The binder covers a mixed surface on Arabidopsis thaliana RNA polymerase II C-terminal domain phosphatase-like 3 (CPL3): a helix with exposed leucine and tyrosine side chains, a neighbouring loop bearing histidine and methionine, and a loop rich in aspartate and glycine.

Target sequence: FASQKLSLVLDIDHTLLNSAKFNEVESRHEEILRKKEEQDREKPYRHLFRFLHMGMWTKLRPGIWNFLEKASKLYELHLYTMGNKLYATEMAKLLDPKGVLFNGRVISKGDDGDPLDGDERVPKSKDLEGVMGMESSVVIIDDSVRVWPQHKMNLIAVERYLYFPCSRRQFGLLGPSLLEL

Starting binder, a 120-residue nanobody: EVQLVESGGGLVQPGGSLTLSCAASGFTFSEYWLAWYRQAPGKKRELVANIYSNGSTFYDDSVKGRFTISRDNAKNSVYLQMNSLRAEDTAVYYCARTEVSYQEGYTDVWGQGTLVTVSS

Predicted complex (target, then binder):
């Protein structure tokens, strides 16, 4: 029998996880991260990753594995990022190592610009083009309201997940990051 | 001025080979990720291959074993060796740079493209 699930569209950055480039992490924090990553490897579900080929750290939001398991039973899951195809592919592999959650429902906007049109080289917003199903049957979870100019009724805005100090600075926030607590 | 200039496209028979080249200028080449994309008529651009700044590579499944991406940081160049070419490889091929100062990664510089036609 065919599934009759609603669609759930999930933003990646600051919604499901937080990433930081190696050159954005201070040496004192790097030492802390390496220790935490070693301890995290012994857990059944990892939340902290060091990606040498991308030159970045990625920290998953607490509860993400339980959330994805439960949400997949109720929804057809979609990942949707303003990043490019390469980034989307890497993050999809991280979040779905068995390939059973998203089944190719991964949308990336970071290479959708027109190579010959300077004004549209980098997309500035998201829409539900490419998400199958009725628009009224789609739920969106994203930390950014402004990237959804046309679908605000479908949007559940969540608090940004800001684990790294550089991410707090990116949004002009004072005080310690979650890494520093 | 940041620029990527492709060359090496042309007409080739099925089973043939081509090497695409991309000369980069205006940025610190060794610190960036470089990629080849392609766009066939009526299709969206698709990622073909990527080479990270540390030399690691990524290939789309459709080209694994047939295509090889490489970079020469001394010449500020990235290459795509294409072997065992098929009709479905016909496309405009674009050299591209991924801006990596953002967490998400953006393809922010594109070349003008070079046409590859695989036809008997």
């Amino acid at each position: 029998f065919a599934s009759q699930k609603l669609s759930l569209v999930l933003d990646i950055d600051h919604t499901l996880l937080n990433s930081a480039k190696f050159n954005e992490v201070e040496s004192r924090h790097e030492e802390i991260l390496r220790k935490k990553e070693e301890q995290d490897r012994e857990k059944p579900y990892r939340h902290l990753f060091r990606f040498l080929h991308m030159g970045m750290w990625t920290k998953l939001r607490p509860g993400i594995w339980n959330f994805l398991e439960k949400a997949s039973k109720l929804y057809e899951l979609h990942l949707y990022t303003m990043g490019n195809k390469l980034y989307a592919t890497e993050m999809a592999k991280l979040l779905d190592p068995k390939g059973v959650l998203f089944n190719g429902r991964v949308i990336s906007k970071g290479d959708d610009g027109d190579p010959l049109d300077g004004d549209e080289r980098v997309p500035k917003s998201k829409d539900l083009e490419g998400v199958m199903g009725m628009e009224s049957s789609v739920v969106i979870i994203d930390d950014s309201v402004r990237v959804w100019p046309q679908h605000k009724m479908n949007l559940i805005a969540v608090e940004r997940y800001l684990y790294f100090p550089c991410s707090r600075r990116q949004f002009g926030l004072l005080g310690p990051s979650l890494l520093e607590l | 001025e940041v620029q990527l200039v492709e060359s090496g496209g042309g007409l080739v028979q099925p089973g043939g080979s081509l090497t695409l080249s991309c000369a980069a200028s205006g940025f610190t080449f060794s610190e960036y990720w470089l990629a080849w994309y392609r766009q066939a008529p009526g299709k969206k651009r698709e990622l073909v291959a990527n080479i990270y700044s540390n030399g690691s590579t990524f290939y789309d499944d459709s080209v694994k074993g047939r295509f090889t991406i490489s970079r020469d940081n001394a010449k500020n160049s990235v290459y795509l060796q294409m072997n065992s070419l098929r009709a479905e490889d016909t496309a405009v091929y674009y050299c591209a740079r991924t801006e990596v100062s953002y967490q998400e990664g953006y393809t922010d510089v594109w070349g003008q493209g070079t046409l590859v036609t695989v036809s008997s």

All structures and binding outcomes here are computational estimates, and none has been measured. Residues are numbered sequentially along each chain, not by an antibody scheme. Every mutation is in the binder, and each mutant is built on and compared with the template, the best design so far.

## Mutant 1: N50G/F58W

Problem: In CDR2, Asn50 becomes glycine and Phe58 becomes tryptophan. How does shrinking one side chain while enlarging another fare?

Solution: N50G/F58W ranks higher and becomes the template. Asn50 lies against target Leu86, which Gly50 only grazes. Phe58 contacts target Leu86 and Thr89, whereas Trp58 covers Lys85 and Leu86. Binder Trp33 also gains contact with target Tyr87, and binder Tyr52 a hydrogen bond to the Leu86 backbone. Glycine may give the aromatic rings room to settle on the helix, but neither mutation can be credited alone.

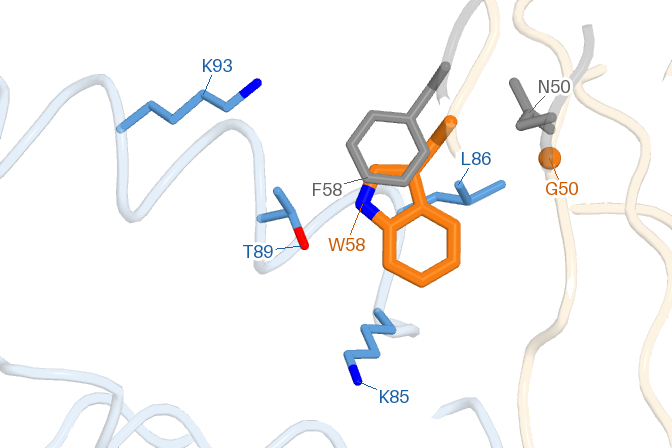
N50G/F58W near target Lys85, Leu86 and Thr89, with old side chains gray, new ones orange and target residues blue. Throughout, dashed lines are the polar contacts of just the one model drawn; a bond that most other predictions lack is treated as absent in the text.

## Mutant 2: Y52E/W58F

Problem: What happens when CDR2 Tyr52 becomes glutamate and Trp58 returns to phenylalanine?

Solution: Y52E/W58F ranks far lower and is dropped. In the template, Tyr52 touches target His53, Met54, Leu86 and Glu90, hydrogen-bonding to Glu90 and the Leu86 backbone, while Trp58 rests on target Lys85 and Leu86. The mutant cannot be placed reliably. Glutamate might be repelled by Glu90, although the mutations' effects cannot be separated.

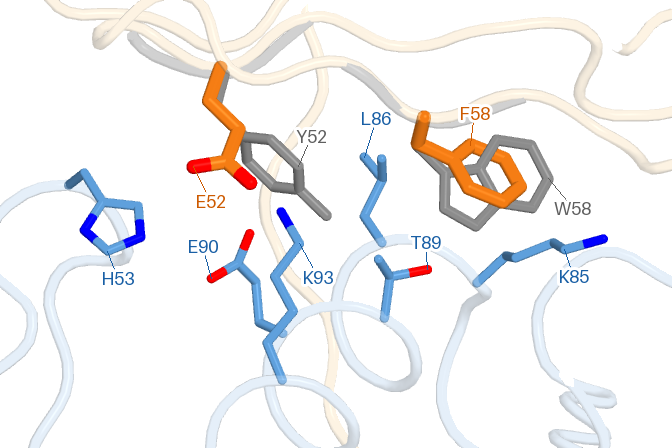
Y52E/W58F, with the old binder laid onto the new pose, near target His53, Lys85, Leu86 and Glu90.

## Mutant 3: Y52K

Problem: Binder Tyr52 faces the acidic target Glu90. What does a positively charged lysine do there?

Solution: Y52K is expected to reduce affinity greatly, so Tyr52 stays. The model finds no trustworthy binding arrangement, leaving the lysine's contacts unknown. A complementary charge on a flexible chain apparently cannot replace the ring's packing and the hydroxyl's hydrogen bonding.

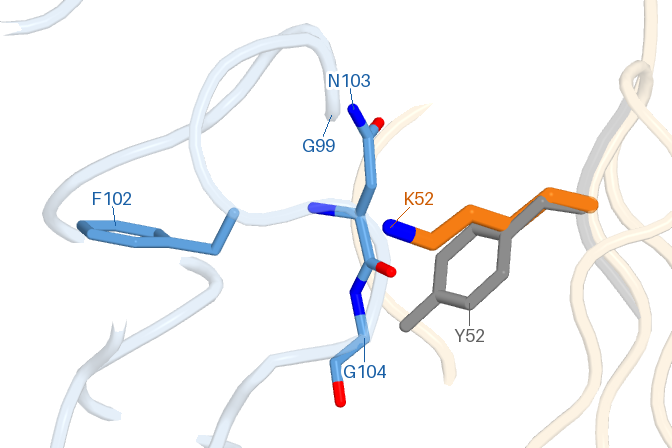
Y52K, with the old binder laid onto the new pose, showing target Gly99, Phe102, Asn103 and Gly104.

## Mutant 4: Q103G

Problem: What follows from removing the side chain of Gln103 in CDR3?

Solution: With Q103G the modelled interface improves, and the mutation is carried forward. The glutamine's contacts with target His14 and Gln170 disappear, but the backbone hydrogen bond to target Tyr87 survives. Binder Tyr102 and Glu104 gain hydrogen bonds to target Glu24 and Thr81 respectively, and binder Trp33 reaches target Met56. Glycine's conformational freedom probably helps the loop seat itself.

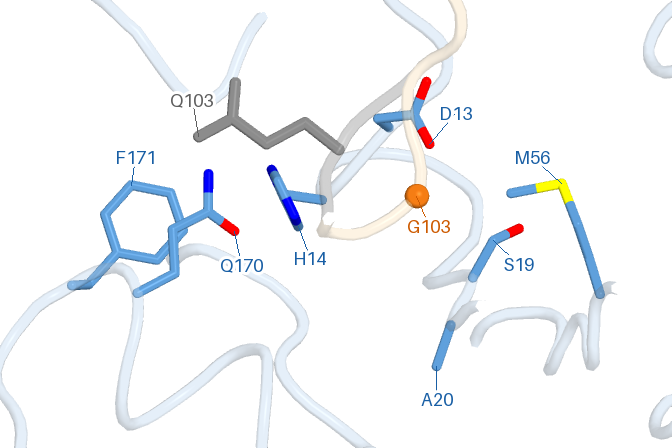
Q103G beside target His14, Ser19, Met56 and Gln170.

## Mutant 5: N54D

Problem: Aspartate has the shape of asparagine but carries a negative charge. Does that matter at CDR2 position 54?

Solution: N54D ranks about the same, and the template is unchanged. Either residue leans on target His53, while hydrogen bonds elsewhere are both gained and lost. This contact seems indifferent to the added charge.

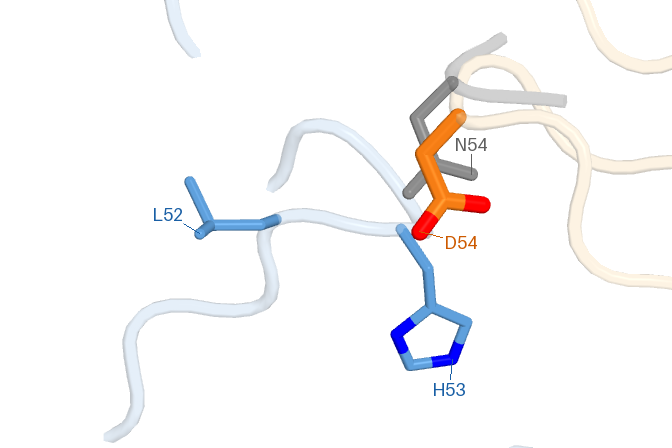
N54D beside target Leu52 and His53.

## Mutant 6: N54I

Problem: How does a hydrophobic isoleucine fare in place of binder Asn54?

Solution: The modelled interface deteriorates with N54I, which is set aside. Ile54 keeps the contact with target His53 and adds Leu52, but binder Trp33 loses its hydrogen bond to the target Met54 backbone and its contact with Met56. A branched side chain may strain this part of CDR2, costing more nearby than it gains locally.

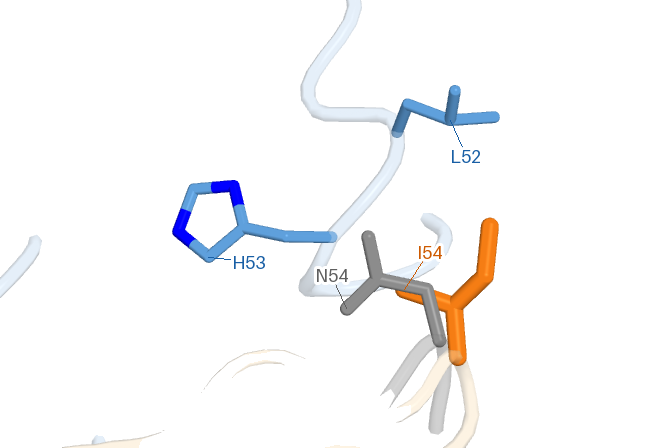
N54I beside target Leu52 and His53.

## Mutant 7: S56I

Problem: What does isoleucine do further along CDR2, at Ser56?

Solution: S56I leaves predicted affinity essentially unchanged and is not kept. Ser56 scarcely reaches target His53, whereas Ile56 sits against it. Binder Trp33, however, loses touch with target Met56, so gains and losses may cancel.

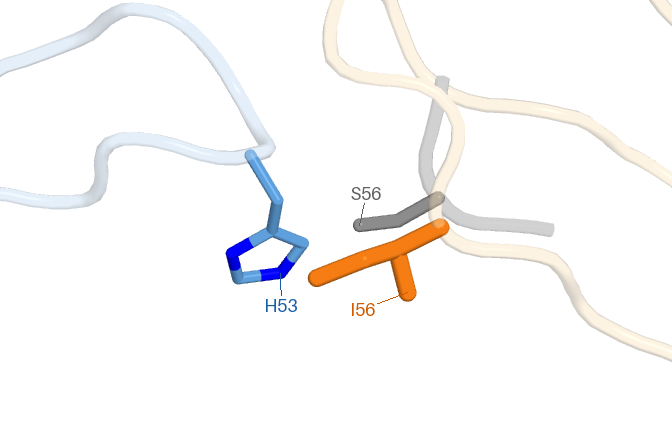
S56I beside target His53.

## Mutant 8: N54G

Problem: Suppose binder Asn54 loses its side chain altogether. What is the effect?

Solution: N54G ranks slightly higher and becomes the template. Packing against target His53 gives way to a hydrogen bond between the backbones of Gly54 and His53. Binder Ser53 now bonds to the target Met54 backbone, and binder Ser56 contacts His53. With aspartate neutral and isoleucine unfavorable, this position appears to reward close backbone approach more than side-chain surface.

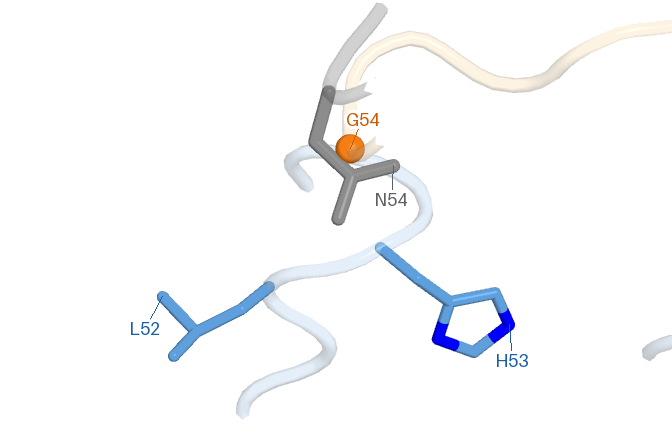
N54G beside target Leu52 and His53.

## Mutant 9: S53L

Problem: In CDR2, what comes of exchanging the small, polar Ser53 for leucine?

Solution: The modelled interface holds steady with S53L, and the template keeps serine. Leucine retains the backbone bond to target His53 and lies against His53 and Met54. The serine's hydrogen bond to the Met54 backbone goes, as does the bond from binder Gly54 to His53. Nonpolar contact seems to repay roughly what is lost.

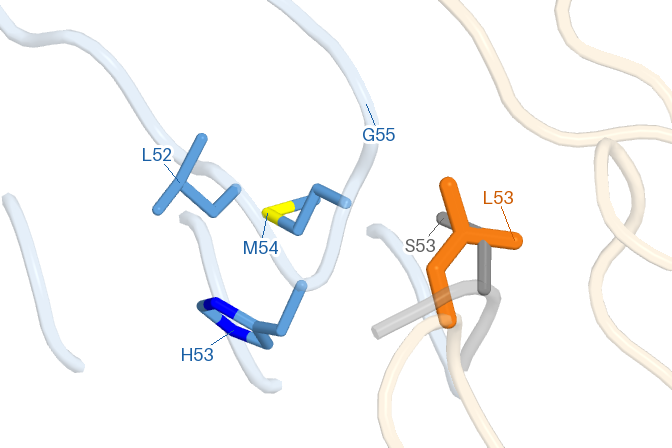
S53L beside target Leu52, His53, Met54 and Gly55.

## Mutant 10: V100R

Problem: Val100 in CDR3 touches target Lys21. How does a long, basic arginine compare?

Solution: V100R is expected to reduce affinity and is discarded. Arg100 still touches Lys21 and adds hydrogen bonds to the backbone of target Met54 and Gly55. Yet binder Tyr102 loses its bond to target Glu24, and binder Glu104 its bonds to target Thr81 and Met82. Arginine's bulk may displace CDR3, and its charge may be unwelcome beside lysine.

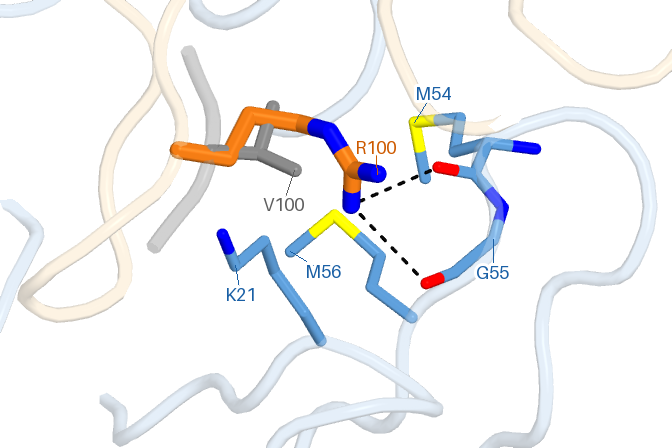
V100R among target Lys21, Met54, Gly55 and Met56.

## Mutant 11: Y52M

Problem: What if binder Tyr52 becomes an uncharged, hydrophobic methionine?

Solution: Y52M ranks lower, so tyrosine remains. Met52 preserves contact with target His53, Met54 and Glu90, but gives up the packing on Leu86 and the hydrogen bonds to Glu90 and the Leu86 backbone. The penalty is smaller than with lysine, suggesting that nonpolar bulk does part of tyrosine's job.

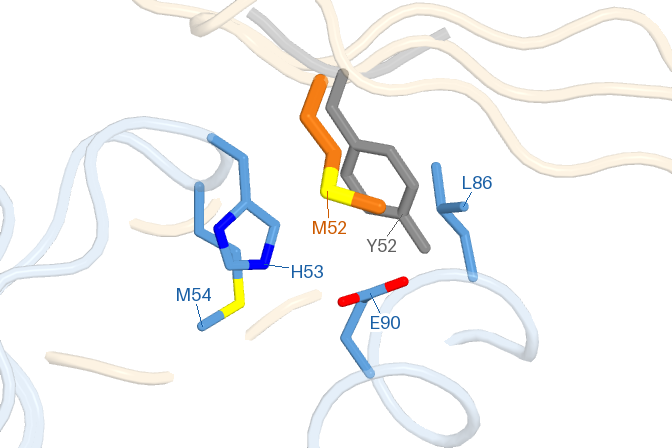
Y52M among target His53, Met54, Leu86 and Glu90.

## Mutant 12: V100T

Problem: Threonine resembles valine, with a hydroxyl replacing one methyl group. What does it do at binder position 100?

Solution: V100T is expected to enhance affinity slightly and joins the template. The side chain's contact shifts from target Lys21 to Met56, and binder Ser101 loses a hydrogen bond to Lys21. Given the arginine result, a compact residue seems to suit this site, though the contacts do not clearly explain the gain.

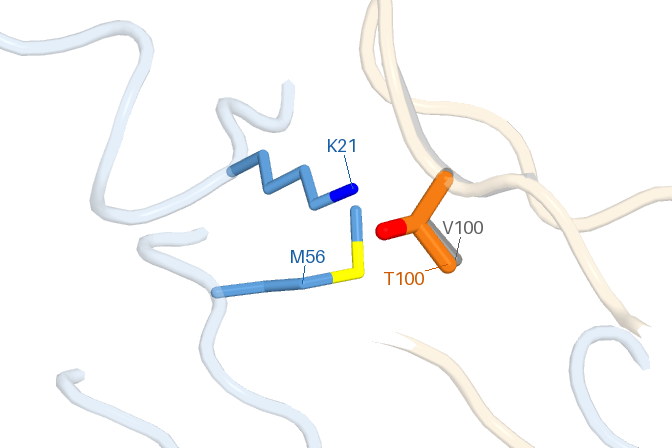
V100T beside target Lys21 and Met56.

## Mutant 13: Y32E

Problem: Tyr32 in CDR1 just brushes target Lys21. What changes with glutamate there?

Solution: Y32E ranks level with the template and is not adopted. Glu32 forms a salt bridge with Lys21, but binder Glu99 loses its own bridge to that lysine. The exchange of partners may explain the lack of benefit, even though binder Arg45 gains a salt bridge to target Asp114.

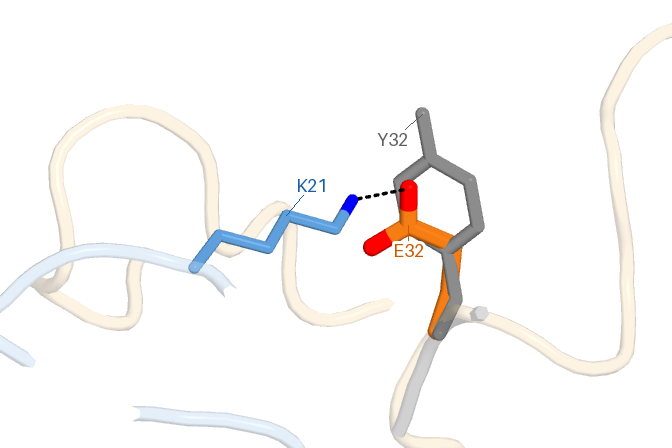
Y32E beside target Lys21.

## Mutant 14: W33Y

Problem: How does swapping one aromatic residue for another, tryptophan for tyrosine, play out at CDR1 position 33?

Solution: The modelled interface deteriorates sharply with W33Y, and Trp33 is retained. Tryptophan spans target Met54, Met56, Leu86 and Tyr87 and hydrogen-bonds to the Met54 backbone. The tyrosine mutant yields no dependable pose. Its smaller ring presumably cannot bridge this patch or present a hydrogen-bond donor in the same place.

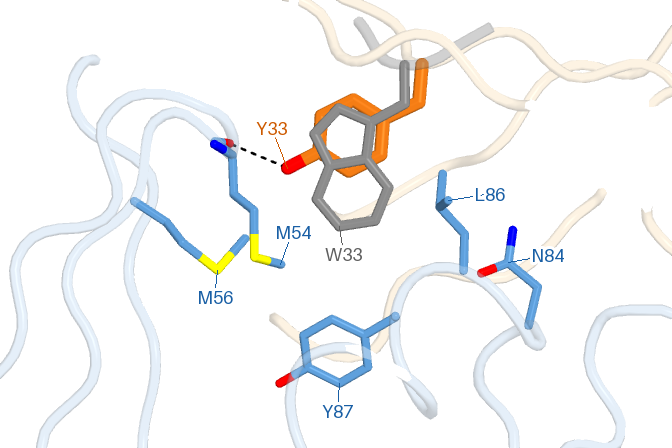
W33Y with target Met54, Met56, Leu86 and Tyr87.

## Mutant 15: S101Y

Problem: What is the effect of enlarging Ser101 in CDR3 to tyrosine?

Solution: S101Y makes no appreciable difference to predicted affinity, and the template stands. Serine lies at the fringe of target Lys21 and Glu24, while tyrosine rests against Glu24. There seems to be room for a ring, but little to gain from laying it on a charged side chain.

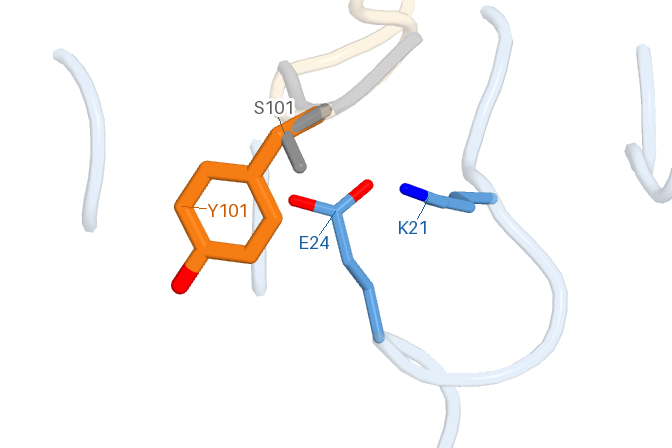
S101Y beside target Lys21 and Glu24.

## The final design and the target's preferences

The best design carries N50G/N54G/F58W/V100T/Q103G. It ranks far higher than the start, and its interface is predicted with confidence.

Final sequence: EVQLVESGGGLVQPGGSLTLSCAASGFTFSEYWLAWYRQAPGKKRELVAGIYSGGSTWYDDSVKGRFTISRDNAKNSVYLQMNSLRAEDTAVYYCARTETSYGEGYTDVWGQGTLVTVSS

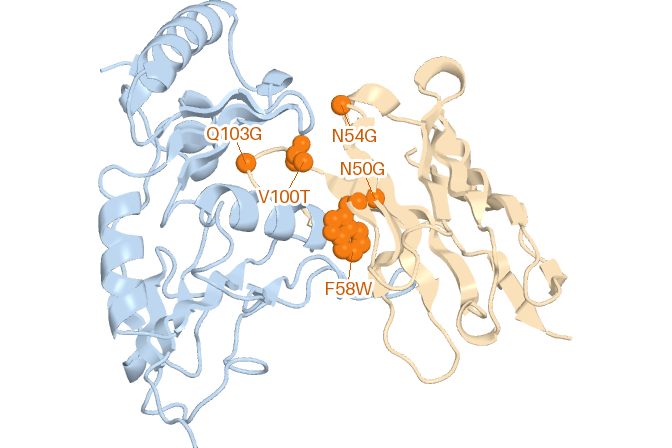
The whole final complex, with the target pale blue, the binder pale orange and side chains that differ from the start as orange spheres.

The predictions favor an aromatic core around target Leu86 and Met54: tryptophan at binder position 33 and tyrosine at 52, each combining broad packing with hydrogen bonding. Binder Trp58, favored as a pair with Gly50, extends the cover to target Lys85. Around this core, binder Thr98, Gly105 and Thr107 bond to target Asn84, while framework Tyr37, Arg45 and Trp110 meet the target's acidic loop, although no mutant tests these positions.

Small residues are favored where the binder's loops approach closely: glycine at 103 and, by slight margins, glycine at 54 and threonine at 100. Extra bulk at binder positions 53, 56 and 101, or a negative charge at 32 or 54, brings no predicted benefit. The models argue against isoleucine at 54, arginine at 100, methionine at 52 and, most strongly, a charged residue at 52 or tyrosine in place of Trp33.